Designing a minibinder against a polymerase beta nucleotidyltransferase domain protein

The starting design is a helical minibinder of 63 residues, modelled with its second and third helices against a polymerase beta nucleotidyltransferase domain-containing protein from Pseudomonadota. All structures and binding outcomes here come from computation, and none has been measured.

Target sequence: MDNTLELLKSALQNMPDLELAVLVGSRATDTARDQSDWDIAIRWQKQLDALARLEQSERLKQKITACSGIHPDRIDLIDMTAARLAMRALIAEEGLILKVDDTLAWFHYLSQTWAELEDYYWRKQHAA

Starting binder sequence: PPYDFEAFLRRTREAKRRGPLSDEQKVPIGKAFLEMLEAARDVVPAAERRAALRELVRILYGQ

The two are predicted to dock like this:
């Protein structure tokens, strides 16, 4: 039996400077087919500059492939800090935690996302 | 650990009634809750697990 999800978790948990990793999409909701992408929302520690984040994201893809056998073409890394509200809400609603470096980082993400979503719906209902 | 989300939420509300929770107090609460959610993943429906998580976040960060 291929234990791909557990190998993926191990690769992510062993990646330095990776603060959060959350599985989304069909693999997170048990609707995946064998060909389905692995959609992984990630957040790097704030100390990493943009170049370091790019380098580490490429290293992470290689590490996932080496540890889990997931083909790189099927790995989609989603930058949580750049995601718009709809994607952030999807991560909060359906996400499966793969790595949490600091437990409060995830709860802060949820709190902020849900507060913004409530504000968005309030504005939508009161738009003139 | 048992999947009694309501008992967990009641204990958390009680702790918050004594005053605002510091990050040091929130960490063990959050860790225990995430462990409970993971253990419940294959047994409790996703909608119920999400509702419990939303309520915990409201207790810890909402007013």
């Amino acid at each position: 039996m291929d234990n791909t999800l557990e190998l993926l978790k191990s690769a992510l948990q062993n990646m330095p400077d990776l603060e959060l990793a959350v599985l989304v999409g069909s693999r997170a909701t048990d609707t995946a087919r064998d060909q389905s992408d692995w959609d992984i929302a990630i957040r790097w520690q704030k100390q990493l500059d943009a170049l370091a984040r790019l380098e580490q994201s490429e290293r992470l893809k290689q590490k996932i492939t080496a540890c889990s056998g997931i083909h790189p073409d099927r790995i989609d890394l989603i930058d949580m800090t750049a995601a718009r509200l709809a994607m952030r809400a999807l991560i909060a609603e359906e996400g499966l935690i793969l790595k949490v470096d600091d437990t409060l980082a995830w709860f802060h993400y949820l709190s902020q996302t849900w507060a913004e979503l409530e504000d968005y719906y309030w504005r939508k209902q009161h738009a003139a | 650990p048992p999947y009694d989300f309501e008992a967990f939420l009641r204990r958390t509300r009680e702790a918050k009634r004594r005053g605002p929770l510091s990050d040091e107090q929130k960490v063990p609460i959050g860790k225990a809750f995430l462990e409970m959610l993971e253990a419940a993943r294959d047994v409790v429906p996703a909608a119920e697990r999400r509702a419990a998580l939303r309520e915990l976040v409201r207790i810890l960060y909402g007013q």

The binder lies mainly along the target helix that carries Leu104, Trp106, Phe107, His108, Leu110, Ser111 and Trp114. Its second helix meets the Leu104 end and also reaches the target's Leu96 and Lys9, while its third helix covers the stretch from Phe107 to Trp114. Each step makes one mutation in the baseline, the best design so far, and is judged against it.

Step 1. Binder Leu53, in the third helix, rests against the target's Phe107, Leu110 and Trp114. What happens with L53Y, which brings in a ring with a hydroxyl at its tip? Result: the modelled interaction gets much weaker, and the starting design remains the baseline. The variant has no reliable placement, so its contacts are unknown. One possibility is that this nonpolar patch offers the hydroxyl no hydrogen-bond partner to make up for losing water.

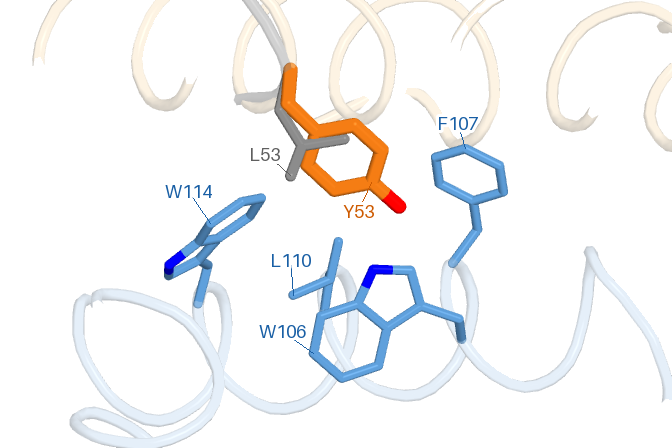
L53Y laid onto the earlier pose near Trp106, Phe107, Leu110 and Trp114, with the old side chain gray, the new one orange and target residues blue. In every panel, a dashed line is a polar contact in that particular model; the text counts only contacts that most of the models share.

Step 2. Binder Glu38, in the second helix, forms a salt bridge with the target's Lys9. How does the design respond when E38A cuts it back to a methyl group? Result: the modelled interaction is essentially unchanged, and the baseline stays. Ala38 makes no lasting contact with the target. The salt bridge apparently contributes little, as is common for charge pairs exposed to water.

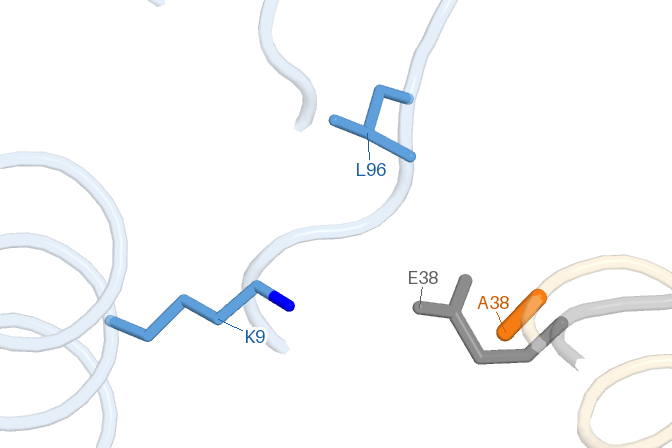
E38A beside the target's Lys9 and Leu96.

Step 3. Binder Val27, in the second helix, leans on the target's Leu104. V27T keeps the branched shape but exchanges a methyl for a hydroxyl; what follows? Result: a large weakening of the modelled interaction, so the mutation is dropped. The binder no longer settles into a dependable position. Since the size hardly changes, the likely cost is a polar group against a leucine, though threonine's lower preference for helices may contribute.

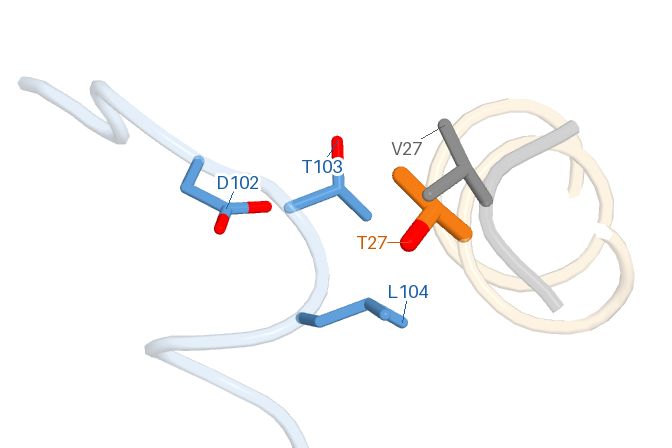
V27T laid onto the earlier pose, next to the target's Asp102, Thr103 and Leu104.

Step 4. Binder Arg41, in the second helix, lies against Leu96 on a target strand. What does the shorter, nonpolar side chain of R41I do here? Result: the modelled interaction becomes far weaker, and Arg41 stays. No trustworthy pose emerges. A leucine neighbor might seem to invite isoleucine, but the position may need arginine's reach, flexibility or polar tip.

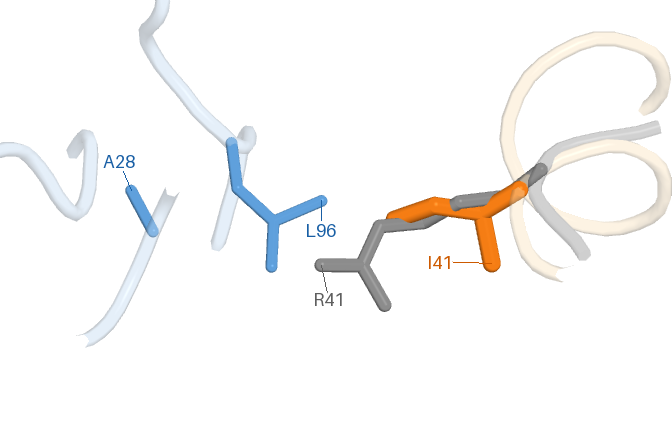
R41I with the target's Ala28 and Leu96.

Step 5. Binder Leu34, in the second helix, sits against the target's Trp106 and Phe107. How does L34Y fare beside these aromatic rings? Result: the modelled interaction weakens sharply, leaving the baseline as it is. The placement is too uncertain to read contacts from. Either the rigid ring or its hydroxyl could be a poor match for the space that leucine fills.

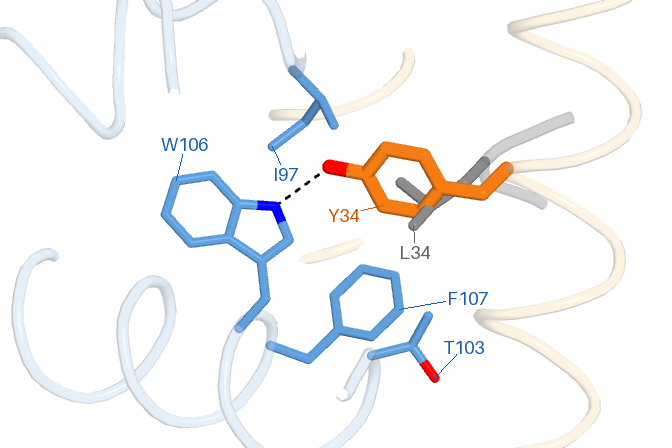
L34Y among the target's Ile97, Thr103, Trp106 and Phe107.

Step 6. The same Leu34, touching the target's Trp106 and Phe107, now becomes phenylalanine. What does L34F, a ring without the hydroxyl, produce? Result: again the modelled interaction is much weaker, with no reliable pose, and Leu34 is retained. The hydroxyl therefore cannot be the whole explanation for step 5. Together, the variants suggest that a broad, flat ring fits this spot poorly.

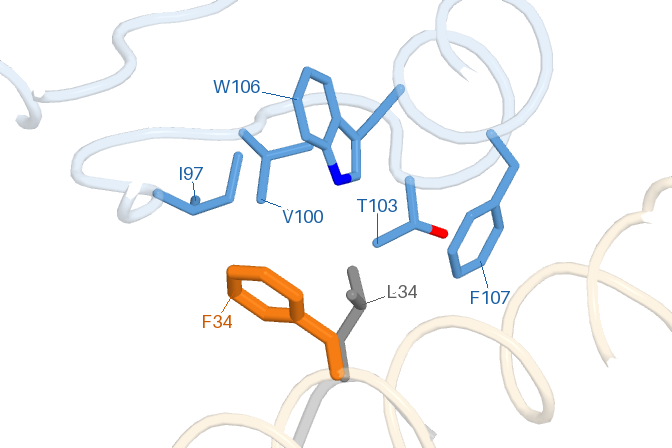
L34F with the target's Ile97, Val100, Thr103, Trp106 and Phe107.

Step 7. Back at binder Val27, which contacts the target's Leu104, what is the effect of the much larger side chain of V27Y? Result: the modelled interaction gets far weaker, and the mutation is discarded. The model cannot place this binder with confidence. Both threonine and tyrosine add a hydroxyl, and tyrosine adds bulk too, so a compact, nonpolar residue seems to suit this position.

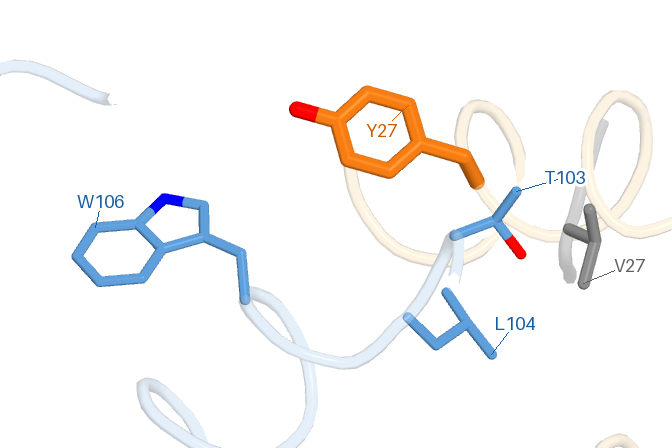
V27Y near the target's Thr103, Leu104 and Trp106.

Step 8. Binder Tyr61, near the end of the third helix, touches the target's Phe107, His108 and Ser111 and hydrogen-bonds to His108. What comes of Y61N, which puts a small amide in its place? Result: the modelled interaction gets stronger, and Y61N enters the baseline. Asn61 hydrogen-bonds to the target's Ser111 and gives up the ring's contacts, while binder Val57 loses touch with Leu110 and Ser111. Lost contacts do not explain a gain, but a short polar side chain may let this end of the helix sit more comfortably.

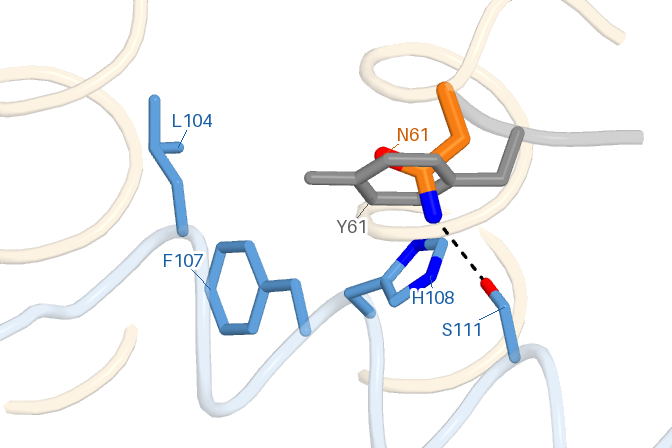
Y61N with the target's Leu104, Phe107, His108 and Ser111.

Step 9. In the new baseline, binder Leu53 contacts the target's Phe107 and Leu110. How does the smaller, branched valine of L53V compare? Result: the modelled interaction gets weaker, so Leu53 stays. The binder shifts, and Val53 touches Phe107, Leu110 and Trp114. Binder Phe33 reaches Phe107, and Arg41 hydrogen-bonds to the backbone of the target's Glu94 and Gly95. Binder Asp23 and Val27 leave Leu104, and the salt bridge from Glu38 to Lys9 breaks. Valine probably fills the patch less well, despite touching the same kind of neighbors.

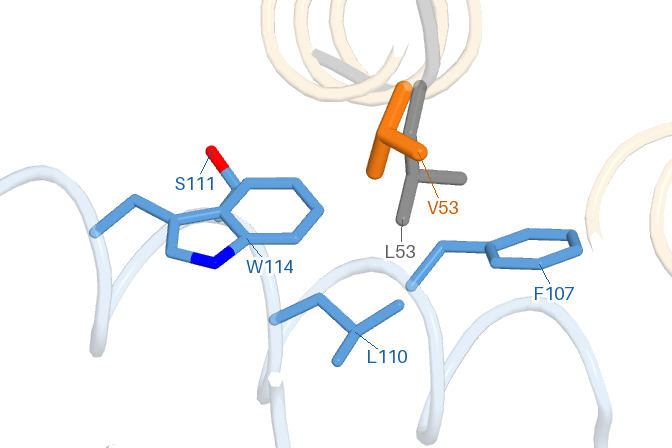
L53V with the old binder laid onto the new pose, showing the target's Phe107, Leu110, Ser111 and Trp114.

Step 10. Binder Lys31, in the second helix, only grazes the target's Thr103. What happens when K31Y places an aromatic ring there? Result: a weaker modelled interaction, and the baseline holds. Tyr31 rests on Thr103 and hydrogen-bonds to the backbone of the target's Val100 and Asp101. These added contacts do not account for the decline; losing lysine's positive charge near the target's Asp101 and Asp102 is one possible cause.

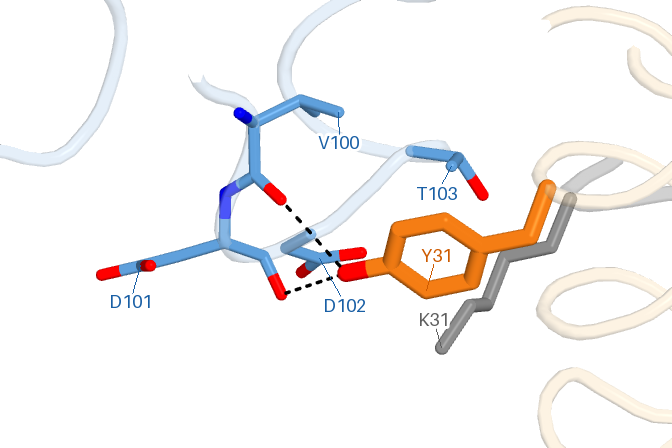
K31Y beside the target's Val100, Asp101, Asp102 and Thr103.

Step 11. Binder Leu53 still lies against the target's Phe107 and Leu110. What does L53F, larger and wholly nonpolar, do? Result: the modelled interaction gets stronger, and the baseline now carries Y61N and L53F. The pose shifts, with Phe53 contacting Phe107, Leu110, Ser111 and Trp114. Binder Lys31 settles on Thr103, Leu37 meets Trp114, and Arg41 hydrogen-bonds to the backbone of Glu94. Binder Asp23 and Lys26 leave Leu104, and Glu38 loses its salt bridge to Lys9. The ring likely fills the patch better than leucine or valine. This also points to the hydroxyl as tyrosine's problem in step 1, although that step used a different baseline.

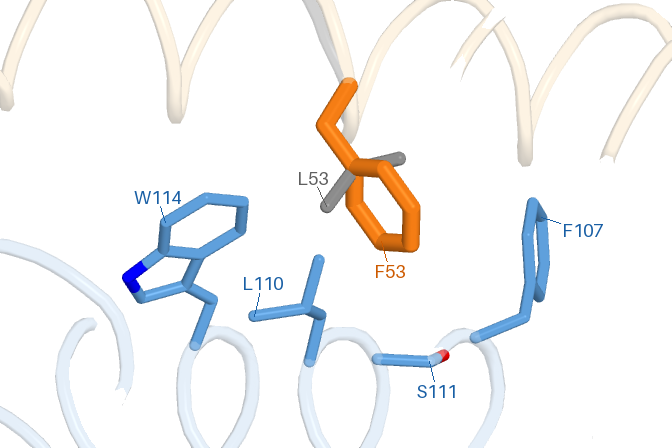
L53F with the old binder laid onto the new pose, showing the target's Phe107, Leu110, Ser111 and Trp114.

Step 12. Binder Glu6, in the first helix, has no persistent contact with the target. Does E6P, which restricts the backbone, make a difference? Result: the modelled interaction stays about level, and the mutation is not carried forward. Pro6 also lies clear of the target. Proline often disrupts helices, but it is probably tolerated here because it sits near the start of one.

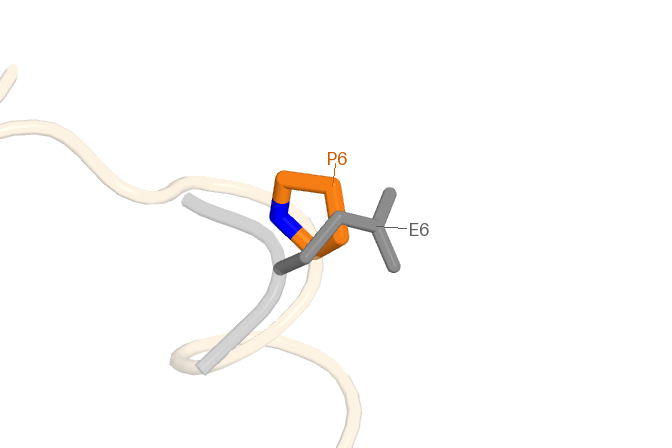
E6P, with no target residue close enough to be drawn.

Step 13. In the current pose, binder Arg50 in the third helix forms salt bridges with the target's Glu93 and Glu118 and lies along Trp114, Leu117 and Glu118. What follows from the short, uncharged side chain of R50V? Result: the modelled interaction gets much weaker, and Arg50 is kept. No dependable pose remains. Arginine appears to do double duty, pairing its tip with the acids while its stem covers nonpolar surface, and valine has neither the charge nor the length.

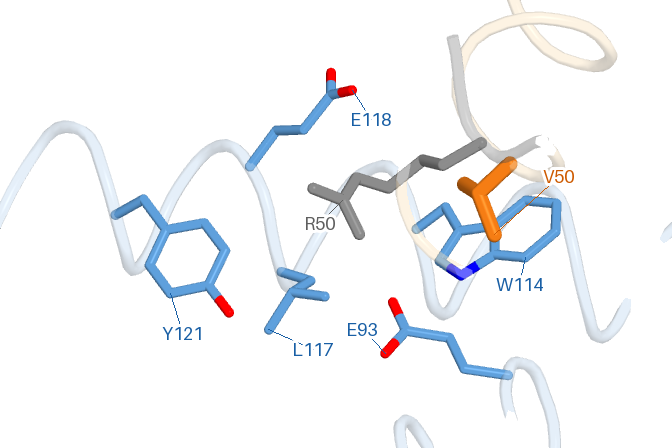
R50V laid onto the earlier pose, among the target's Glu93, Trp114, Leu117, Glu118 and Tyr121.

Step 14. Binder Arg41 now hydrogen-bonds to the backbone of the target's Ala28 and Glu94 and touches Gly95 and Leu96. How does the bulky indole of R41W fare? Result: the modelled interaction is far weaker, and the baseline is unchanged. As with isoleucine, the binder's placement becomes uncertain. Both outcomes suggest a need for a long, flexible side chain whose tip can donate hydrogen bonds to backbone oxygens.

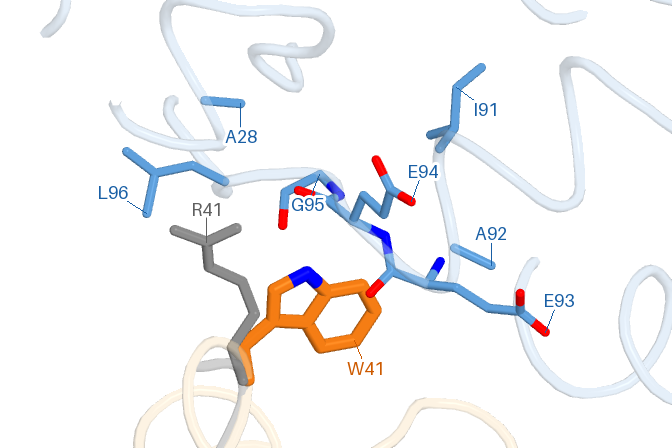
R41W laid onto the earlier pose, near the target's Ala28 and the stretch from Ile91 to Leu96.

Step 15. Binder Glu38 now rests against the target's Ile97. What does the imidazole ring of E38H change? Result: the modelled interaction weakens, so Glu38 remains. His38 touches both Leu96 and Ile97, but binder Arg54 loses contact with Ala115, and Leu56 with Phe107. Since alanine was tolerated in the earlier pose, the cost may come from the ring nudging the binder out of position more than from the missing charge.

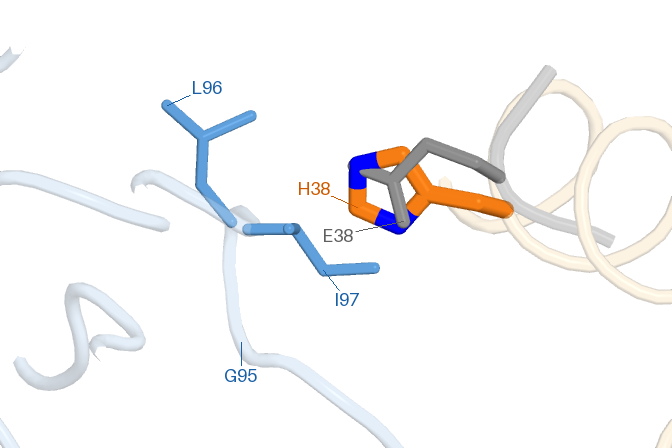
E38H beside the target's Gly95, Leu96 and Ile97.

Step 16. Binder Leu37, in the second helix, contacts the target's Trp114. What happens when L37F enlarges it to a ring? Result: the modelled interaction gets weaker, and the mutation is set aside. Phe37 touches Leu110 as well as Trp114, and binder Glu38 gains a hydrogen bond to Trp106. However, binder Arg49 loses its hydrogen bond to the Glu93 backbone, and Arg50 loses both its Glu93 salt bridge and its Leu117 contact. The extra bulk seems to buy local contact at the expense of these arginines.

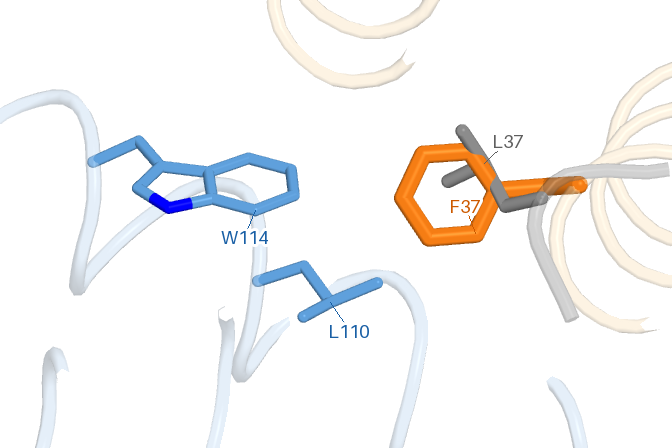
L37F with the target's Leu110 and Trp114.

Step 17. Binder Arg54, in the third helix, lies against the target's Trp114, Ala115 and Glu118 and forms a salt bridge with Glu118. How does the uncharged, flexible side chain of R54M compare? Result: the modelled interaction gets stronger, and R54M joins the baseline. Met54 keeps the contacts with Trp114 and Ala115 and lets go of Glu118. Methionine probably suits this nonpolar surface better, and the salt bridge may be dispensable because binder Arg50 already pairs with Glu118.

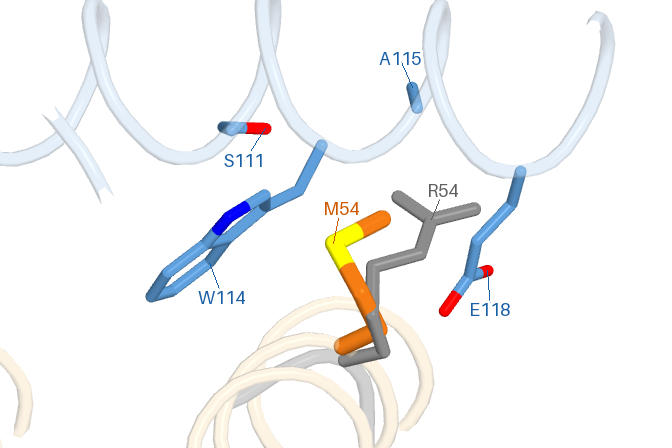
R54M with the target's Ser111, Trp114, Ala115 and Glu118.

The best design overall combines Y61N, L53F and R54M. Its modelled interaction is much stronger than that of the starting design, and its interface is predicted with confidence.

Final binder sequence: PPYDFEAFLRRTREAKRRGPLSDEQKVPIGKAFLEMLEAARDVVPAAERRAAFMELVRILNGQ

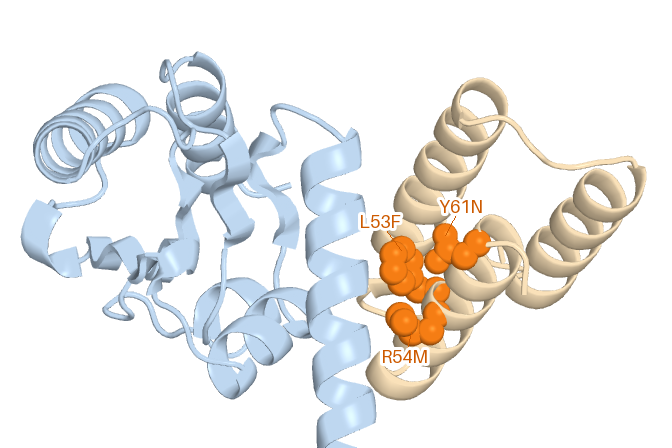
The whole final complex, with the target pale blue, the binder pale orange and the side chains that differ from the start as orange spheres.

The predictions favor a binder that covers the target's Trp106, Phe107, Leu110 and Trp114 with well-fitted nonpolar side chains. Binder Phe53 is central, with Leu34 against Trp106 and Phe107, Leu37 against Trp114, and Met54 against Trp114 and Ala115. Binder Leu56 and Val57 add cover on Phe107, though neither was varied.

Around this core, the predictions favor arginine at binder position 50, to pair with the target's Glu93 and Glu118, and at position 41, to reach the backbone around Gly95. Binder Ala46 and Arg49, both untested, also meet Glu93, and Lys31 rests on Thr103. A small polar residue is preferred over tyrosine at position 61, although Asn61 is not among the final design's steady contacts.

The changes to avoid, by these predictions, are rings at binder positions 31, 34, 37 and 38, tyrosine or valine at 53, nonpolar replacements for Arg41 or Arg50 and, at least in the starting pose, threonine or tyrosine at 27. Fit appears to matter more than added contact, since several mutations reach new target residues while weakening the modelled interaction.